The target is a SPOR domain-containing protein from Halomonas, and the sequence used here may be a single domain of it. Its binding site spans strands, helices and a loop, combining hydrophobic side chains and accessible backbone with several arginines and an aspartate.

Target sequence: GRPAEGRPIYLQIAALGSAESAQALKARLQAELSHPVRVEAATGMHRVQVGPLAHAGQVDPVRDELRRAGFDQAFIVNGAP

The starting binder is an antibody Fv: VH: QVQLVQSGAEVKKPGSSVKVSCKASGGTLRRYRVSWVRQAPGQGLEWMGWILQASDLINYAQKFQGRVIITADESSNTAYMELNSLKSEDTAVYYCAKIPDFLDRSSDLSRSPAFDIWGQGTMVTVSS VL: DIVLTQTPLSLPVSLGDQASISCRSSQSFLDSKGDTLLHWYLQKPGQSPKLLIYKVSNRFSGVPDRFSGSGSGTDFTLKISRVEAEDLGVYFCSQFGENFYYTFGAGTKLELK

Folding the sequences together gives this model.
Amino acid sequence: GRPAEGRPIYLQIAALGSAESAQALKARLQAELSHPVRVEAATGMHRVQVGPLAHAGQVDPVRDELRRAGFDQAFIVNGAP
Amino acid sequence: QVQLVQSGAEVKKPGSSVKVSCKASGGTLRRYRVSWVRQAPGQGLEWMGWILQASDLINYAQKFQGRVIITADESSNTAYMELNSLKSEDTAVYYCAKIPDFLDRSSDLSRSPAFDIWGQGTMVTVSS
Amino acid sequence: DIVLTQTPLSLPVSLGDQASISCRSSQSFLDSKGDTLLHWYLQKPGQSPKLLIYKVSNRFSGVPDRFSGSGSGTDFTLKISRVEAEDLGVYFCSQFGENFYYTFGAGTKLELK
Repeated sequence: GRPAEGRPIYLQIAALGSAESAQALKARLQAELSHPVRVEAATGMHRVQVGPLAHAGQVDPVRDELRRAGFDQAFIVNGAP
Repeated sequence: QVQLVQSGAEVKKPGSSVKVSCKASGGTLRRYRVSWVRQAPGQGLEWMGWILQASDLINYAQKFQGRVIITADESSNTAYMELNSLKSEDTAVYYCAKIPDFLDRSSDLSRSPAFDIWGQGTMVTVSS
Repeated sequence: DIVLTQTPLSLPVSLGDQASISCRSSQSFLDSKGDTLLHWYLQKPGQSPKLLIYKVSNRFSGVPDRFSGSGSGTDFTLKISRVEAEDLGVYFCSQFGENFYYTFGAGTKLELK
């Protein structure tokens, strides 16, 4: 999805069918990353997201940090209000 | 040059299990998202799941959840797919496939999640 | 999850014809760089699939320029400007989306009339 104007930016780096797997990933990443990590659950999917990012200029350096940490792909999503 | 070499063809009885290997040479599996994709005779491609060893993540297509186990062994640079409770409709060629090395900044494909290298395929026949 | 619908399922041609294959996705996704992760593969008889086009329009190494990909949103097209015998086989589109699943279209068989 495309970020909405004025809404916080998150990078979605995983979407997992197991709540336990998603929470374990969140816990591991919190020790490694300078940005907060959250799990968003809906309809049986547990989406692991990094953010909020302060502005769009942070997307590239955070994505590069995530690649070095072993995450090959990320999608921009807007945060829930 | 990276190659993916799979284990040989197997003939199995219904109710049994099969474990197919996929050994990488010329690169390290840790730097790829590796998927398993199958193709029944005369049919299309069906994604089964992936493993991303660098982040210790494994995910499965819902159709195969509970029957498929995907693993990797870093020391042998080999990925595995095990399919349990085999049925005749599981008769297919099973492929492993990888994305480009996502840490190799010298490649214009390094950020693409396209399957650039496929194994040769492993025919699994399930018959009584 | 993403469903990819390919049309036609069978495309009979004569050598030298232009061919056009459609792939329509049920949802539109962009990655963090704004790219649509929609790819095309060719599977020749008895062979593994091979990457042809990645991210909608980029030709993979060694792919002739008679192949071109285009599209945006949910509608994507692969075109072959002059079909050669080596182009015969089954073409699959594939997409990777924000649920981190791969999806394939059902395939389009390019075959001689």

Numbering is sequential along each chain and follows no antibody scheme. Binder residues are marked VH or VL, and unmarked numbered residues belong to the target. Nothing here is measured in a laboratory: every structure and every effect is a computed prediction. Each step mutates the parent sequence, meaning the best design up to that point.

In the starting complex, VH Arg33 forms a salt bridge with Asp72, and VH Asp56 forms another with Arg28. VH Phe102 rests against the target loop at Gly70 and Asp72. VL Ser32 hydrogen-bonds to the Ala74 backbone, while VL Phe100 lies across Gln12, Ile13, Ala14, Gln73 and Phe75.

Step 1 makes VL F100M, which in silico should lower affinity for the target. The methionine in CDR-L3 still reaches Ile13, Ala14, Gln73 and Phe75 but loses Gln12, and VH Leu103 separates from Arg67. A flexible chain probably covers this surface less well than a flat ring.

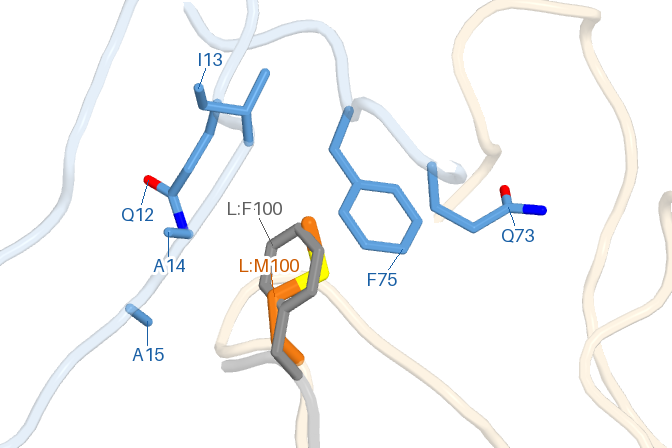
VL F100M beside target Gln12, Ile13, Ala14 and Phe75, with the old side chain gray, the new one orange and target residues blue. In every panel, a dashed line is a polar contact in that particular model; the discussion ignores those that don't recur across predictions.

Given VH R105E in step 2, the variant is expected to surpass the parent sequence in binding the target. The original CDR-H3 arginine has no stable partner, whereas glutamate forms a salt bridge with Arg67. VH Leu103 also shifts from Arg67 to Arg68. A negative charge plausibly suits this arginine-rich helix, and the mutation is carried forward.

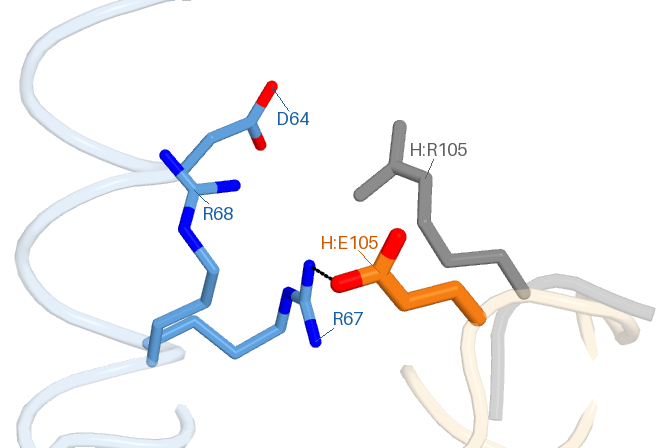
VH R105E with target Asp64, Arg67 and Arg68.

Under VL S32A and VL F100L in step 3, the interface is predicted to become much weaker. Alanine keeps the backbone-to-backbone bond with Ala74 but lacks the hydroxyl that bonds to Arg63 and the Ala74 backbone. Leucine gives up the ring's contacts with Gln12, Ala15 and Gln73. Either loss could matter, and neither mutation is kept.

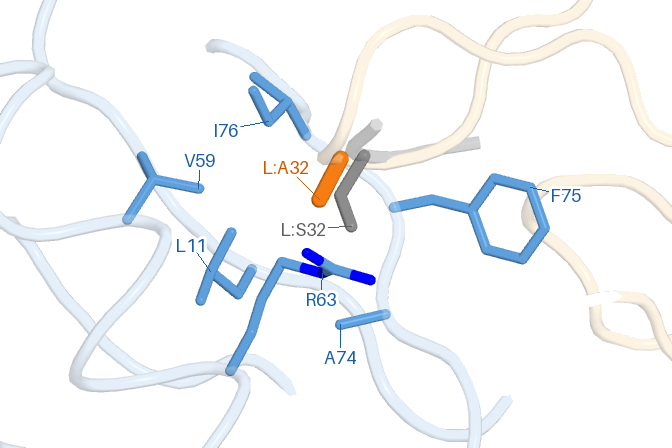
VL S32A with target Arg63, Ala74 and Ile76.

When VH E105V and VL L37R are modeled in step 4, the complex is strongly destabilized. Valine removes the salt bridge to Arg67. The new arginine bonds to the backbone of Gln73 and Ala74, but the leucine's packing against Phe75 disappears. The added bonds apparently fail to offset the losses, and the pair is discarded.

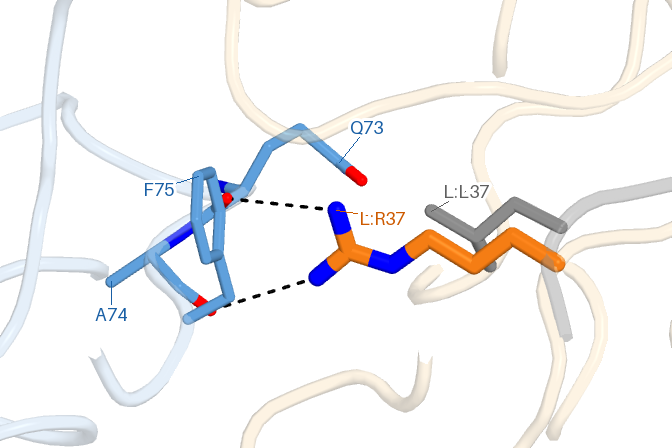
VL L37R with target Gln73, Ala74 and Phe75.

Incorporating VH L52I and VL E98K in step 5 is predicted to leave affinity about the same. Both leucine and isoleucine only graze Gly70 and Asp72. Lysine, like glutamate, lies against Phe75 and bonds to Gln12 through its own backbone, which may explain why the charge reversal is tolerated. The parent sequence is retained.

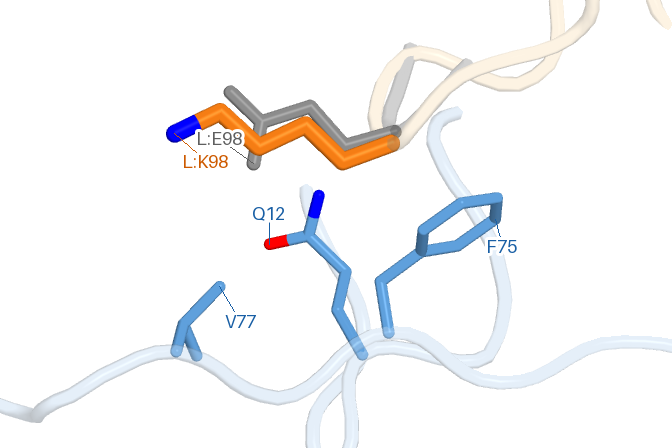
VL E98K with target Gln12, Phe75 and Val77.

Step 6 introduces VH F102K, which by computation should lower affinity. Lysine still touches Asp72 but loses the phenylalanine's contact with Gly70 and its backbone hydrogen bond to Arg67. The salt bridge from VH Arg33 to Asp72 also breaks. Although a positive charge might seem suited to Asp72, the ring appears to organize this region better, and it stays.

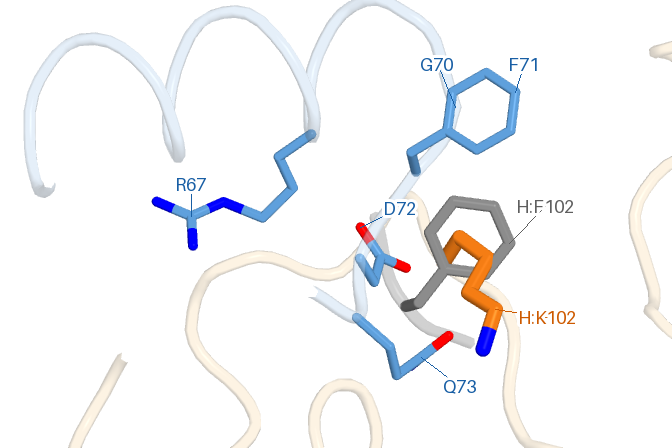
VH F102K with target Arg67, Gly70 and Asp72.

With VH F102L and VH S112N, the step 7 variant is expected to fall far short of the parent sequence in binding. Leucine loses the same Gly70 and Arg67 contacts as lysine, suggesting that hydrophobicity alone cannot replace the ring. Asparagine, like serine, only brushes Gln73, though its share of the decline is unknown. Both mutations are dropped.

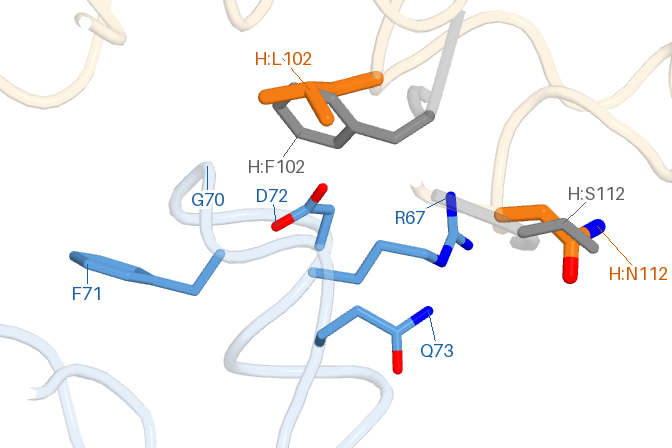
VH F102L and VH S112N with target Arg67, Gly70, Asp72 and Gln73.

Under VH I99G, VH L109I and VH R111Q in step 8, the modeled interface becomes stronger. Glutamine preserves the arginine's packing against Arg67 and its backbone bond to Gln73, while removing a positive charge next to Arg67. Glycine gives up contact with Asp72, and VH position 109 has no lasting contact in either form. Elsewhere, VL Asp31 gains a hydrogen bond to Gln73. Relief of charge repulsion is a plausible cause, but no mutation is tested alone. All three enter the parent sequence.

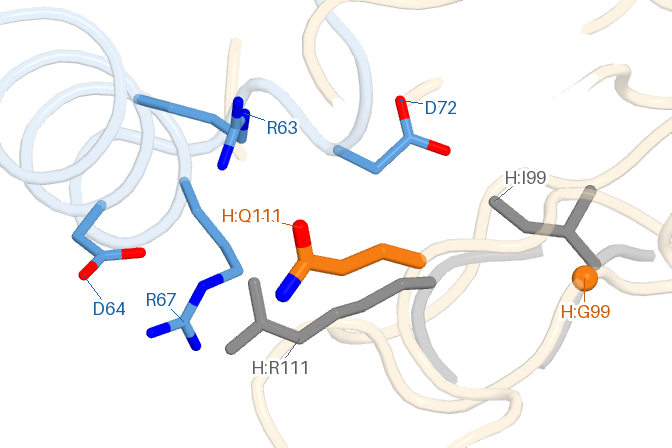
VH R111Q and VH I99G with target Arg63, Asp64, Arg67 and Asp72.

When VL L30F is modeled in step 9, the complex is essentially unaffected. Either residue at this CDR-L1 position makes only glancing contact with Phe75, so the larger ring seems to add little. The mutation is not adopted at this step.

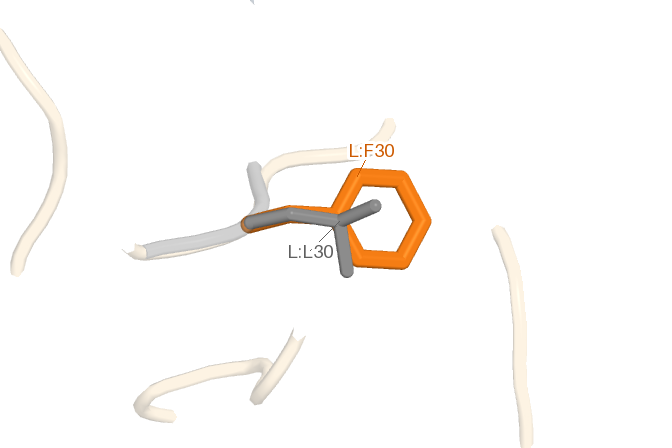
VL L30F, with no target residue near enough to be drawn.

Incorporating VH R33G in step 10 is predicted to reduce affinity sharply. Glycine cannot form the salt bridge from CDR-H1 to Asp72, and VH Pro113 also loses contact with Gln73. This single mutation points to the charge pair as an anchor on the target loop, and the arginine stays.

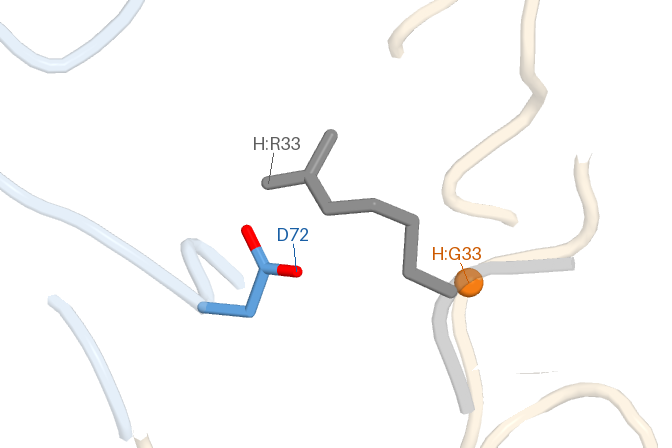
VH R33G with target Asp72.

In silico, VH S112T in step 11 should not appreciably alter affinity. Neither serine nor threonine engages the target consistently. VL Asp31 loses its hydrogen bond to Gln73, which suggests that this bond contributes little. The parent sequence is unchanged.

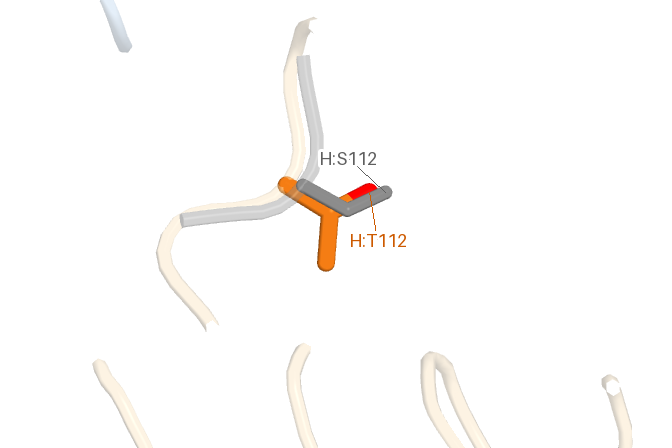
VH S112T, with no target residue near enough to be drawn.

Given VH L57F, VH F102K and VL S32D in step 12, the variant is expected to bind far less well than the parent sequence. Aspartate gains a salt bridge with Arg63 but loses the serine's side-chain bond to the Ala74 backbone. The new phenylalanine exchanges Leu25 for Ala14 and Leu16, while lysine keeps Gly70 but loses Asp72. VH F102K, already unfavorable alone, probably contributes to the decline. None of the three is kept.

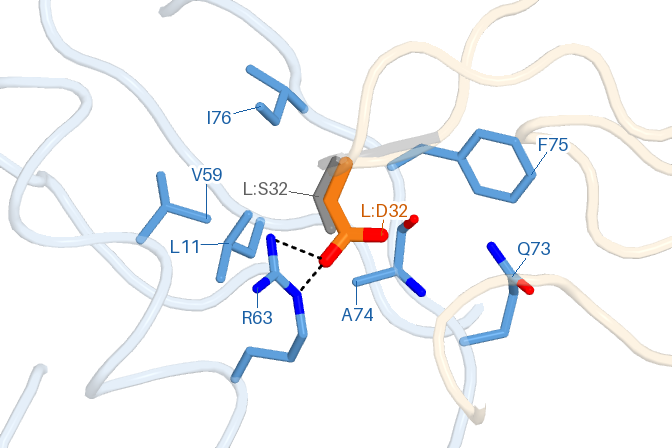
VL S32D with target Arg63, Ala74 and Ile76.

Under VH L52Q, VH L57F and VL D31S in step 13, the interface is predicted to weaken. Glutamine settles against Gly70, and phenylalanine adds Ala14 and Leu16 while retaining Leu25 and Phe71. Serine, however, loses the aspartate's bond to Gln73 and most of its packing, and VL Asn99 releases Arg47. Broader CDR-H2 contact evidently does not ensure a gain, and the set is rejected.

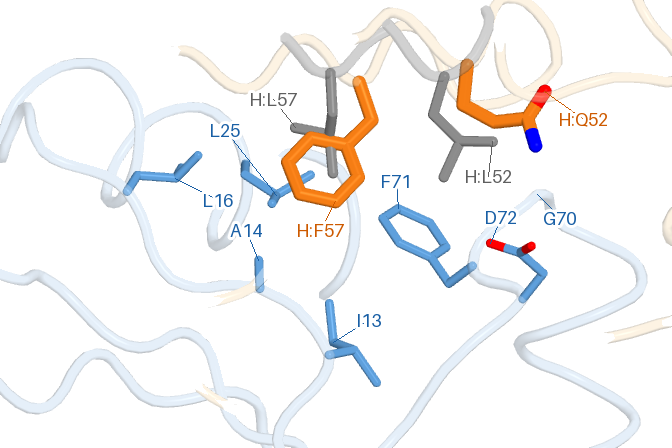
VH L57F and VH L52Q with target Ala14, Leu16, Leu25, Gly70 and Phe71.

When VL G97L and VL F100E are modeled in step 14, the complex is greatly destabilized. Leucine, like glycine, hardly reaches Phe75. Glutamate abandons the whole patch covered by the ring and touches only Ala15, and the bond from VL Asn99 to Arg47 is lost. A carboxylate is probably a poor match for this largely nonpolar patch. The parent sequence stands.

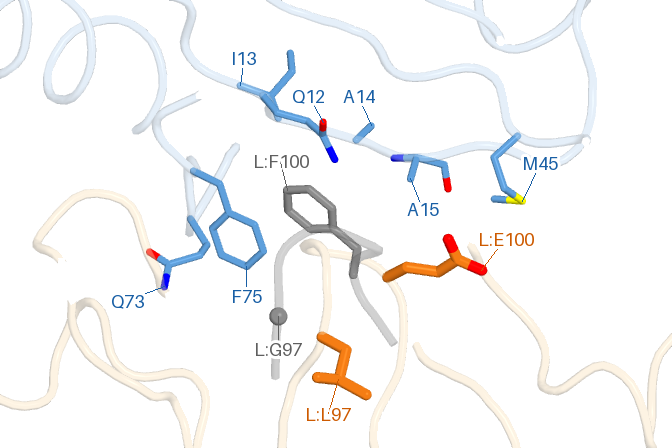
VL F100E and VL G97L with target Gln12, Ile13, Ala14, Ala15 and Phe75.

Incorporating VL L30F and VL F100Y in step 15 is predicted to boost affinity. Tyrosine keeps the ring's packing, extends it to Ala15 and adds hydrogen bonds to the backbone of Gln12, Ile13 and Gln73. VL Phe30 still only skims Phe75. Because VL L30F alone is neutral in the same parent sequence, the gain most likely comes from the tyrosine, whose hydroxyl can satisfy backbone groups beside the ring. Both mutations are carried forward.

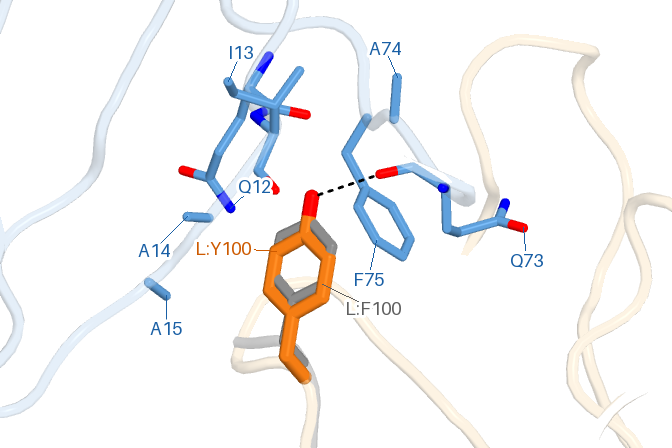
VL F100Y with target Gln12, Ile13, Ala15, Gln73 and Phe75.

Step 16 combines VL E98W and VL N99W, which in silico should lower affinity. VL Trp98 keeps the backbone bond to Gln12 but loses the one to Arg47, along with the Phe75 contact. VL Trp99 lies against Met45 and Arg47 in place of the asparagine's hydrogen bond to Arg47. Bulk seems a poor substitute for these polar interactions, and the pair is set aside.

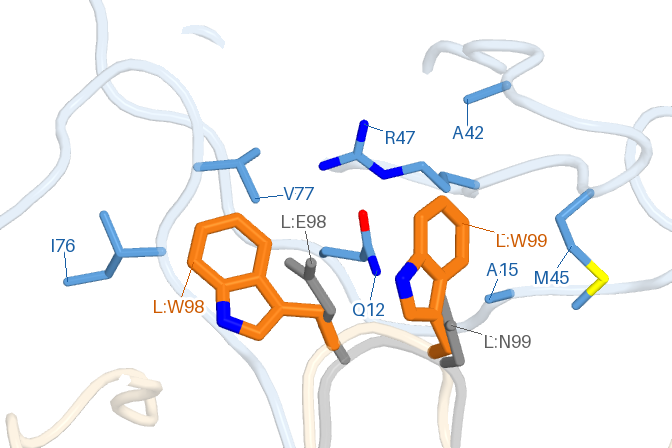
VL E98W and VL N99W with target Gln12, Met45 and Arg47.

With VH R33K, VH S55N and VL Y101R, the step 17 variant is expected to fall far below the parent sequence in binding. Before mutation, VH Arg33 pairs with Asp72, VH Ser55 bonds to Arg28 and the Gly70 backbone, and VL Tyr101 lightly touches Met45. The variant cannot be placed reliably on the target, so its contacts cannot explain the result. It is discarded.

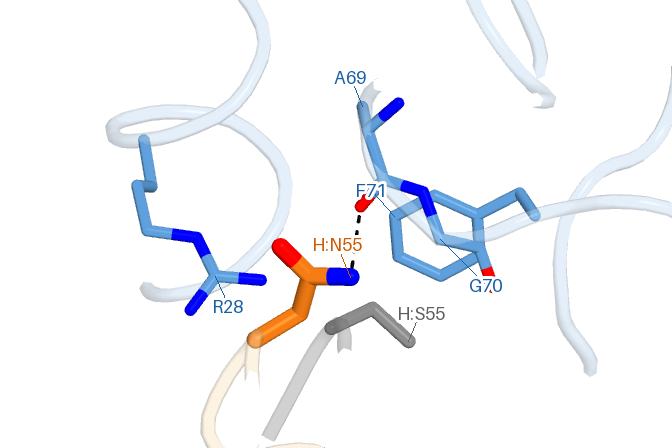
VH S55N with target Arg28, Ala69, Gly70 and Phe71.

Under VH A54V, VL L37I and VL Y100D in step 18, the computed interface becomes much weaker. Valine makes firmer contact with Gly70 as VH Ser55 loses its packing there, and isoleucine keeps the Gln73 contact. Aspartate bonds to the Ala15 backbone but forfeits the tyrosine's interactions with Gln12, Ile13, Gln73 and Phe75. Loss of the ring would fit the earlier results, although its effect is not isolated here. These mutations are not kept.

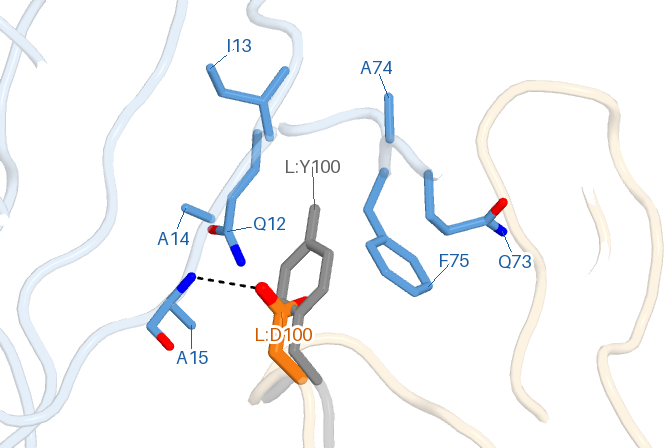
VL Y100D with target Gln12, Ile13, Ala15, Gln73 and Phe75.

The best design overall comes from step 15 and carries VH I99G, R105E, L109I and R111Q together with VL L30F and F100Y. Its interface is modeled with confidence, and it is predicted to bind far better than the starting Fv.

Final sequence: VH: QVQLVQSGAEVKKPGSSVKVSCKASGGTLRRYRVSWVRQAPGQGLEWMGWILQASDLINYAQKFQGRVIITADESSNTAYMELNSLKSEDTAVYYCAKGPDFLDESSDISQSPAFDIWGQGTMVTVSS VL: DIVLTQTPLSLPVSLGDQASISCRSSQSFFDSKGDTLLHWYLQKPGQSPKLLIYKVSNRFSGVPDRFSGSGSGTDFTLKISRVEAEDLGVYFCSQFGENYYYTFGAGTKLELK

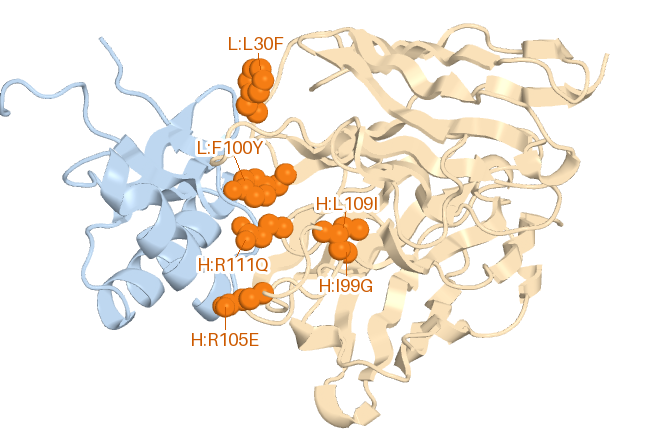
The final complex, with the target pale blue, the binder pale orange and side chains that differ from the start as orange spheres.

The predictions favor an aromatic residue at VL position 100, preferably tyrosine, which covers the strand surface from Gln12 to Ala15 and Phe75 while bonding to target backbone. On the target loop, they favor VH Arg33 opposite Asp72 and VH Phe102 against Gly70 and Asp72. Near Arg67 they favor less positive charge, with glutamate at VH position 105 and, on less direct evidence, neutral glutamine at VH position 111.

The preferred model also retains the salt bridge from VH Asp56 to Arg28, small hydrogen-bonding side chains at VH Ser55, VL Ser32 and VL Asn99, and hydrophobic packing by VH Leu57 and VL Leu37, although none is tested alone. Peripheral sites such as VL position 30 appear more tolerant. The predictions argue against replacing either central ring with an aliphatic or charged side chain, removing the salt bridges to Asp72 or Arg67, or placing bulky tryptophans together at VL positions 98 and 99.